# A nanobody against a Planctomycetota dehydratase

A tryptophan on a helix, with a phenylalanine and an isoleucine nearby, marks this site on beta-hydroxyacyl-ACP dehydratase from Planctomycetota.

Target sequence: MASTILFDLSAIDLSQTICDSRCLDEFLPQTGPMRQCDRISWISEDRRNCVGIKVVRPDEFWCEHHIKGRPLFPGVLMIESCAQCASWLFRARFPALGFLGFLRCENASFRGQVVPGDTFVILVNEIEATPRRFISNVQGIVNGKLVFEAKITGMAI

Starting nanobody: EVQLVESGGGLVRAGGSLRLSCAASLRTSDIDPISMGWFRQDPGKEREFVAAIPSDDGETSYPDSVKGRFTISKDNARNAVYLQMNNLKPEDTAVYYCAVYALNLSPNRLSSYWGQGTQVTVSS

Predicted structure:
Amino acid sequence: MASTILFDLSAIDLSQTICDSRCLDEFLPQTGPMRQCDRISWISEDRRNCVGIKVVRPDEFWCEHHIKGRPLFPGVLMIESCAQCASWLFRARFPALGFLGFLRCENASFRGQVVPGDTFVILVNEIEATPRRFISNVQGIVNGKLVFEAKITGMAI
Amino acid sequence: EVQLVESGGGLVRAGGSLRLSCAASLRTSDIDPISMGWFRQDPGKEREFVAAIPSDDGETSYPDSVKGRFTISKDNARNAVYLQMNNLKPEDTAVYYCAVYALNLSPNRLSSYWGQGTQVTVSS
């Protein structure tokens, strides 16, 4: 059970945007309602860590259709949100290696609820990467509290 | 502004070798690279990925069409990227472009930078 945030956020300005939604279109194939990362705010000097941002909106498709009367950001979309951010970090270094498949999600832990109006801060720590695959620890943070974490494996096909 | 200048292109017989170089015309203090690479394009065709090298310690990457024949490398002291092309084939004939994917330090945003291209022609 990880109770520790992957890396220190105190020196990171989450209001900065290094890659906005239009920039993300160059990296991520997901469009429309499937896009679950709004921007990248930061990348580390060693390129192994990044921070993505998702603002959870009240008009998202799942608000009316996931749990009636209780619009909770679905846990499976927390996984997707983090996977998109991890994919961005990989593709920034390995830009043209085909379709990137979602191979594995391990040790997923849902530690808090996320609601419309929240900002879902996505932390990515890439443990391993080759031109064909990556393994990343990911976390979702809301109001300074860890609400989601997992380990994700992606592979270029 | 940052400008990338390719050199080393030319005419070579099939089976021969060429070494392409790409140098920034300005200091690297203006940008913070994430990855660097080579692409190629014939007129009327789509641009093809040829090689990439991350700015960190990550592995180089190549498509199957050039794997084992082409080698990308970098020289951080000279702010330069190289492509060693061995066992060249007529189908390698194209304009070769250097590209850098980097953070622009003012403003701090991700951008791509491209050179003007250098012609490589492989005769049979």

Numbering runs sequentially along each chain, without an antibody scheme. All structures and effects here come from computation, and none is measured in an experiment. Each candidate is made from, and compared with, the best design so far, initially the starting nanobody.

## CDR1 and CDR2 beside target Ala92 and Pro131

What follows from mutating the binder's isoleucine 34 to glycine and serine 35 to threonine? Computed binding drops steeply. Originally, Ile34 rests against target Arg47 and Ala92, while Ser35 hydrogen-bonds to the Ala92 backbone and touches Arg93. The candidate cannot be placed reliably, so lost packing is only a plausible cause.

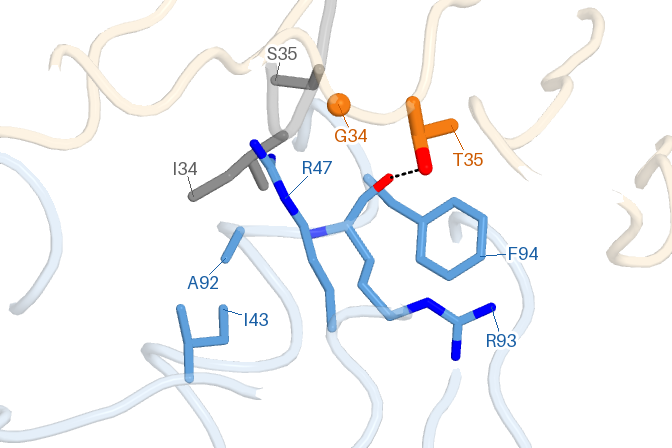
Isoleucine 34 to glycine and serine 35 to threonine near target Arg47, Ala92 and Arg93, with old side chains gray, new ones orange and target residues blue. Throughout, dashed lines are the polar contacts of just the one model drawn; a bond that most other predictions lack is treated as absent in the text.

How about serine 35 to phenylalanine with aspartate 56 to glutamate? The modelled interaction gets far weaker, with no dependable pose. A ring might crowd target Ala92, or the longer acid might disturb binder Asp56's salt bridge to target Arg93.

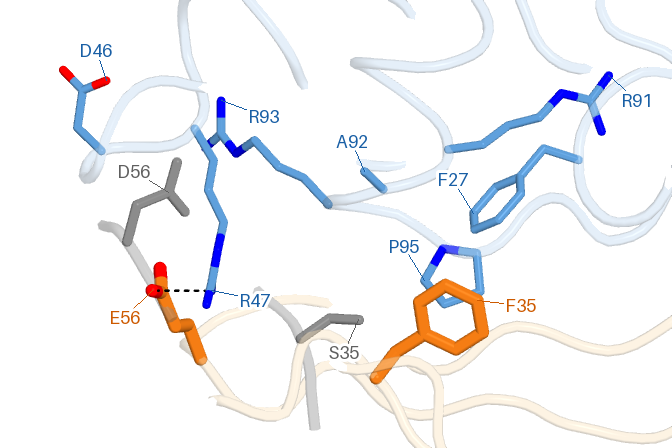
Serine 35 to phenylalanine and aspartate 56 to glutamate, with target Arg47, Ala92 and Arg93.

What do serine 61 to aspartate and asparagine 108 to serine do? This candidate is predicted to bind much worse. Ser61 lies against target Pro131, whereas Asn108 only grazes Thr17 and Ile18. A charge beside the nonpolar proline could be costly, though the new arrangement is uncertain.

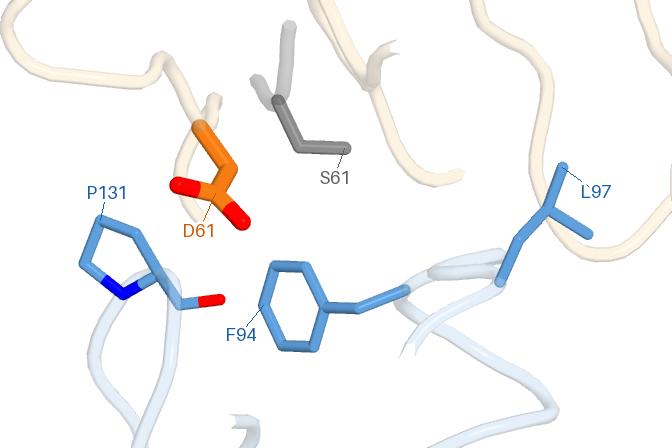
Serine 61 to aspartate beside target Phe94, Leu97 and Pro131.

## CDR3 at the hydrophobic patch, and the flanking loops

What if the mutations are serine 61 to leucine and leucine 110 to aspartate? Computed binding falls sharply, and no trustworthy complex emerges. Leu110 nestles against target Cys23, Phe27 and Trp88, its backbone hydrogen-bonded to that of Ile18. Burying a carboxylate there is probably unfavorable, although leucine beside target Pro131 may also contribute.

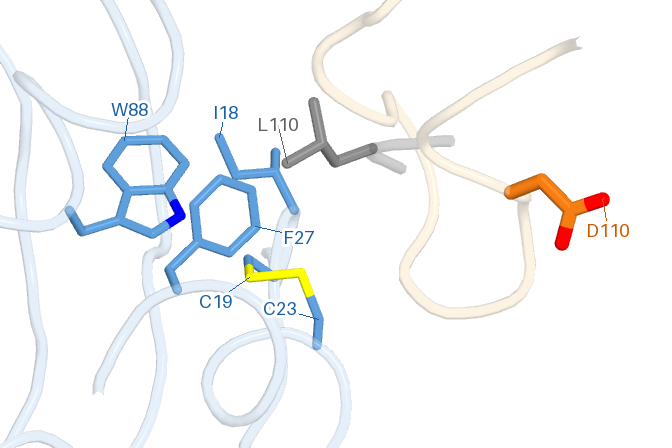
Leucine 110 to aspartate, laid onto the earlier pose, with target Ile18, Phe27 and Trp88.

How does proline 54 to aspartate fare with leucine 110 to tryptophan? The modelled interaction weakens greatly, leaving the pose unresolved. Pro54 contacts target Phe94, a poor partner for an acid, and tryptophan may be too bulky for Leu110's place.

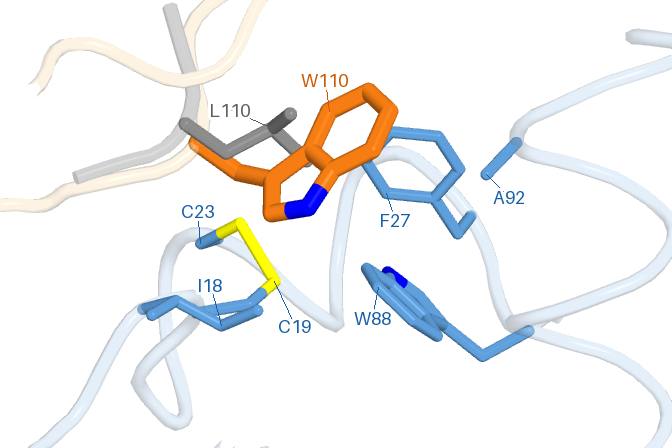
Leucine 110 to tryptophan among target Cys23, Phe27, Trp88 and Ala92.

What comes of glutamate 59 to glutamine and tyrosine 101 to aspartate? Predicted binding is far worse. Glu59 leans on target Pro131, and Tyr101 on Phe27. Trading an aromatic contact for a charge looks the harsher change, but there is no reliable structure to check.

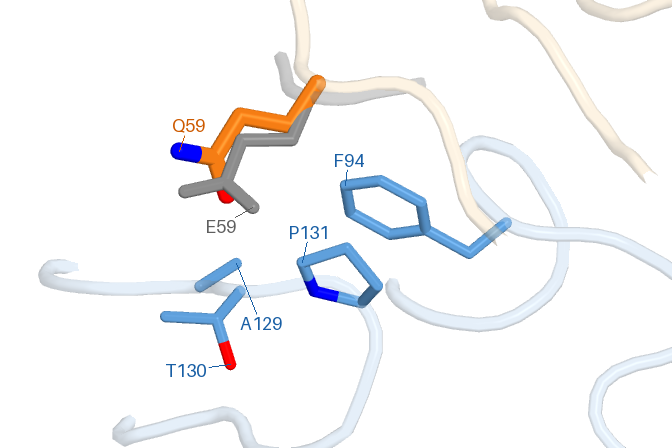
Glutamate 59 to glutamine near target Phe94, Thr130 and Pro131.

And serine 55 to alanine with serine 61 to aspartate? Computed binding again plunges, without a settled pose. Ser55 merely brushes target Arg47. Both candidates carrying Asp61 fare alike, which suggests that an acid at this position suits the surface around target Pro131 poorly.

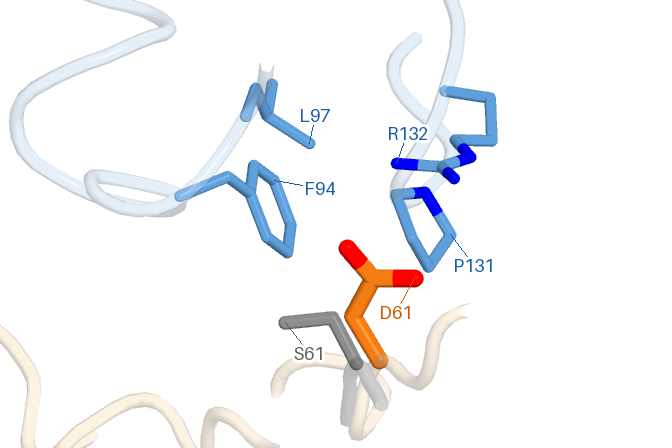
Serine 61 to aspartate with target Phe94, Leu97, Pro131 and Arg132.

What results from serine 35 to alanine, leucine 103 to isoleucine and serine 111 to lysine? The nanobody is predicted to bind far worse. Beforehand, Ser35 bonds to target Ala92, Leu103 touches Ile18 and Ile43, and Ser111 has no lasting contact. With no credible new pose, the cause stays open.

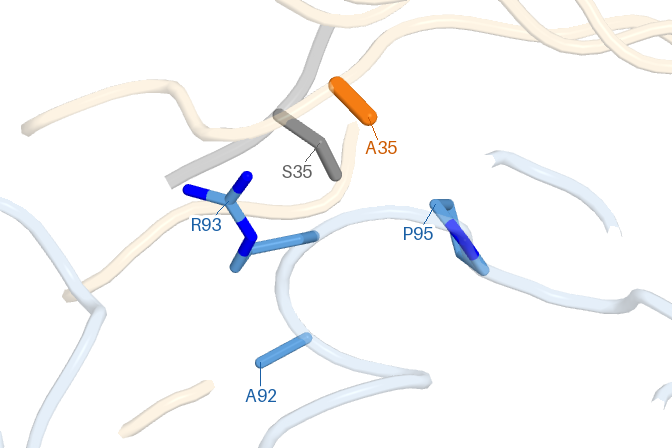
Serine 35 to alanine near target Ala92, Arg93 and Pro95.

What about serine 35 to alanine with threonine 60 to serine? Computed binding goes up, and both mutations carry forward. Ala35 gives up the hydrogen bond to target Ala92 but still sits against Arg93, while position 60 skims Pro131 as before. These contacts do not explain the gain, but the Ser35 hydroxyl appears dispensable.

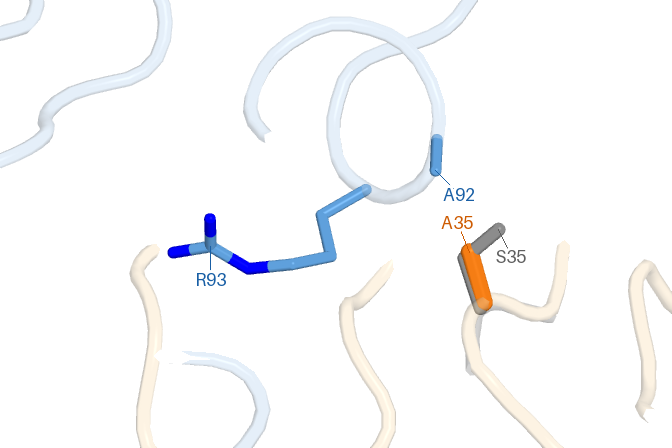
Serine 35 to alanine beside target Ala92 and Arg93.

## CDR3 around target Ile18 and Phe27

How does the design respond to arginine 109 to methionine and leucine 110 to phenylalanine? The modelled interaction gets stronger, making this the best design so far. Met109 trades a salt bridge with target Asp20 for contact with Ile18. Phe110 keeps the backbone bond and the packing against target Cys19, Phe27 and Trp88, leaving Cys23 and reaching Ala92. Its ring plausibly fills the patch better, though neither mutation is tested alone.

Elsewhere, binder Ala35 meets target Pro95, and framework Phe39 and Arg47 meet target Leu97. The target's own Arg47 loses its hydrogen bond to binder Pro33 and its packing with Asp56.

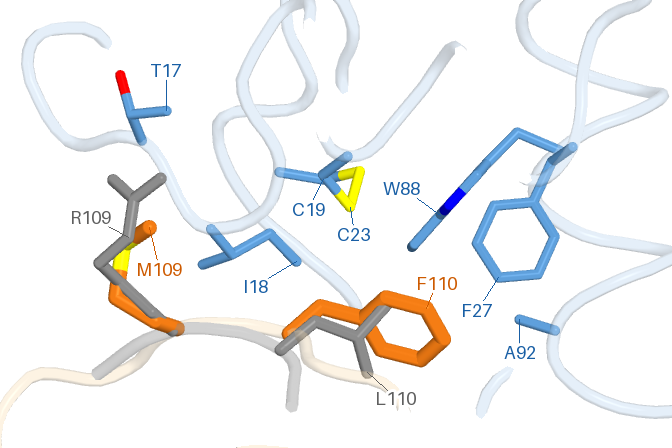
Arginine 109 to methionine and leucine 110 to phenylalanine, with target Ile18, Phe27 and Trp88.

What happens with proline 33 to isoleucine, tyrosine 101 to asparagine and methionine 109 to arginine? This candidate is predicted to bind better, and all three are kept. Asn101 loses tyrosine's contact with target Pro95 but stays against Phe27 and adds a hydrogen bond to the Ala92 backbone. Its neutral amide can donate such a bond, unlike the earlier aspartate, which may explain the gain. Ile33 has no stable contact. Binder Asn108 settles onto target Ile18 as Arg109 largely withdraws, and binder Ser112 loses a hydrogen bond to target Glu26.

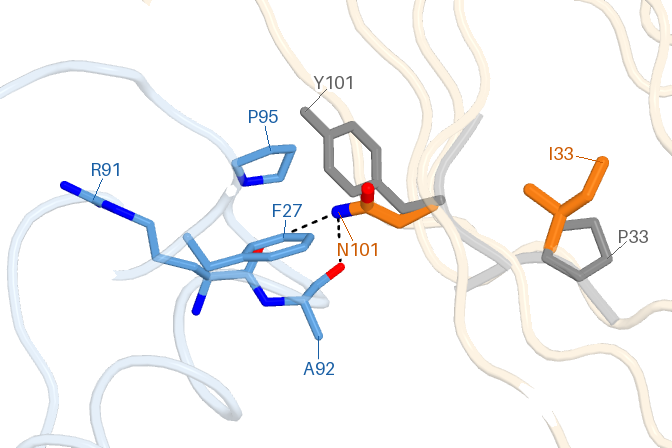
Tyrosine 101 to asparagine and proline 33 to isoleucine, with target Phe27, Ala92 and Pro95.

What is the effect of asparagine 104 to aspartate and leucine 105 to arginine? Computed binding stays about level, and neither is kept. These positions do not engage the target steadily, before or after. Binder Ile33 gains a backbone hydrogen bond to target Arg47, while binder Asn108 slips off target Ile18.

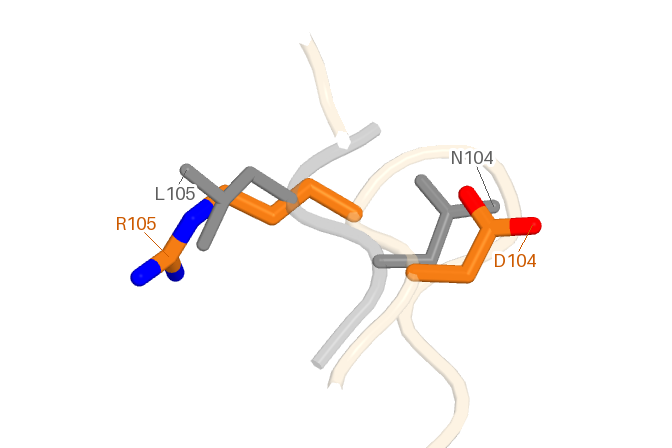
Asparagine 104 to aspartate and leucine 105 to arginine, with no target residue near enough to draw.

Where do leucine 103 to isoleucine and phenylalanine 110 to leucine lead? The modelled interaction becomes much weaker. Ile103 leaves target Ile18 and hardly reaches Ile43. Leu110 retains the backbone bond and its contacts with target Phe27 and Trp88, but no longer packs against Ile18 or Ala92. Binder Ala35 also loses target Pro95. Thinner hydrophobic coverage is the likely cost.

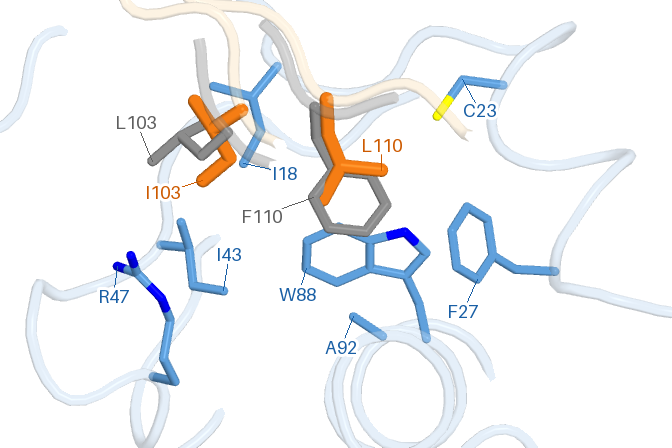
Leucine 103 to isoleucine and phenylalanine 110 to leucine, with target Ile18, Ile43 and Trp88.

How do isoleucine 33 to proline and serine 55 to alanine compare? Predicted binding is essentially unchanged, so the best design so far stands. Pro33 just grazes target Arg47, and position 55 remains unengaged, suggesting that both matter little here. Binder Phe110 gains target Cys23 as binder Asn108 loses target Ile18.

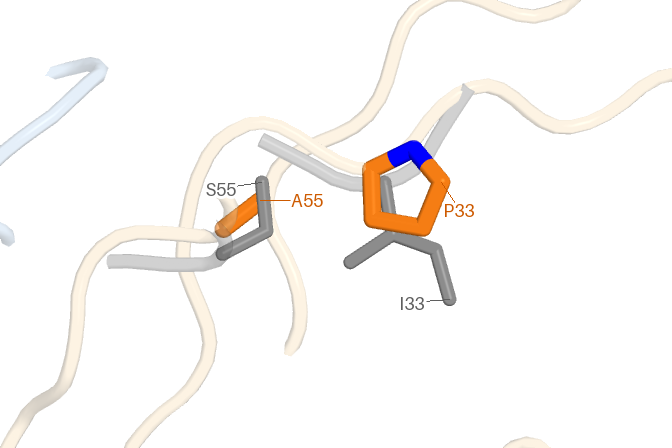
Isoleucine 33 to proline and serine 55 to alanine, with no target residue within drawing range.

What does leucine 103 to isoleucine do alongside asparagine 108 to methionine? Computed binding rises, and both are adopted. Ile103 holds target Ile18 and adds Ile43, Met108 offers Ile18 a less polar partner, and binder Phe110 picks up target Cys23. Since Ile103 is accommodated here, its earlier poor showing probably owes more to losing Phe110.

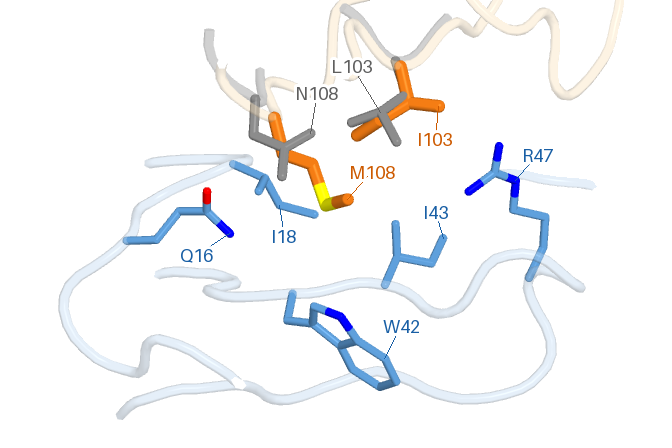
Leucine 103 to isoleucine and asparagine 108 to methionine, with target Ile18, Trp42 and Ile43.

## CDR1 and CDR2 at target Arg93

What follows from isoleucine 34 to glycine and proline 54 to asparagine? The candidate is predicted to bind much worse, and its placement is unreliable. Ile34 normally presses against target Arg47, Ala92 and Arg93, while Pro54 only brushes Arg93 and Phe94. Both Gly34 candidates suffer, implicating the missing side chain without isolating it.

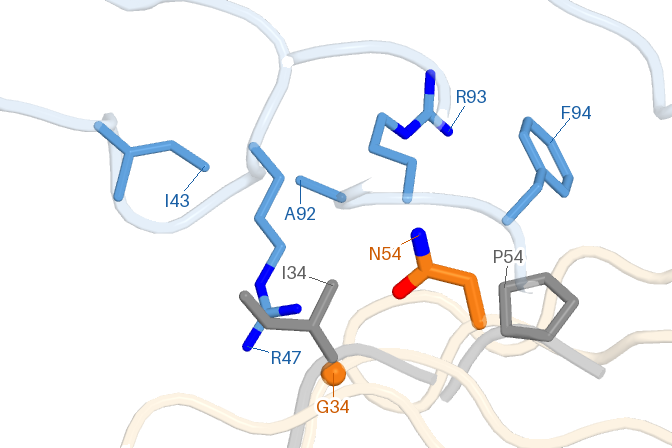
Isoleucine 34 to glycine and proline 54 to asparagine, with target Arg47, Ala92, Arg93 and Phe94.

## The whole interface

The best design overall carries Ile33, Ala35, Ser60, Asn101, Ile103, Met108 and Phe110, and is predicted to bind far better than the start.

Final sequence: EVQLVESGGGLVRAGGSLRLSCAASLRTSDIDIIAMGWFRQDPGKEREFVAAIPSDDGESSYPDSVKGRFTISKDNARNAVYLQMNNLKPEDTAVYYCAVNAINLSPMRFSSYWGQGTQVTVSS

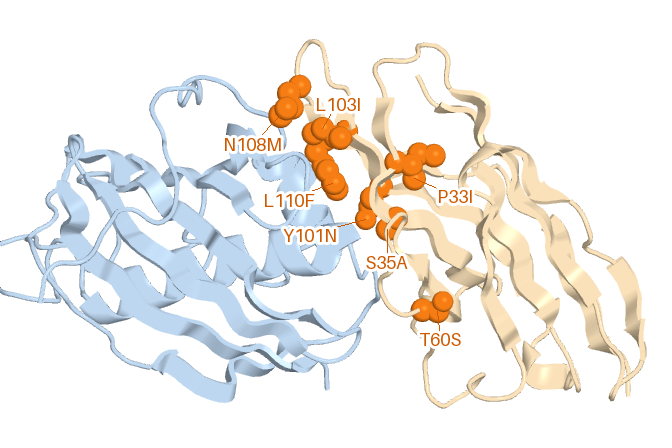
The final complex, with the target pale blue, the binder pale orange and side chains that differ from the start as orange spheres.

The predictions favor a hydrophobic CDR3: phenylalanine at 110 against target Phe27, Trp88 and Ala92, its backbone bonded to Ile18, with nonpolar residues at 103 and 108 covering that same isoleucine. Around target Ala92 and Arg93, they favor isoleucine at 34, a small side chain at 35 and a neutral hydrogen-bond donor at 101. Framework Phe49 covers target Pro95 to Leu97, while binder Asp32 pairs with target Arg47, and binder Asp56 with target Arg48 and Arg93.

The predictions disfavor candidates with glycine at binder position 34, larger residues at 35, tryptophan at 110, or aspartate at 54, 61, 101 or 110, although each appears only alongside other mutations. Aspartate seems best placed opposite the target's arginines and away from its nonpolar surfaces.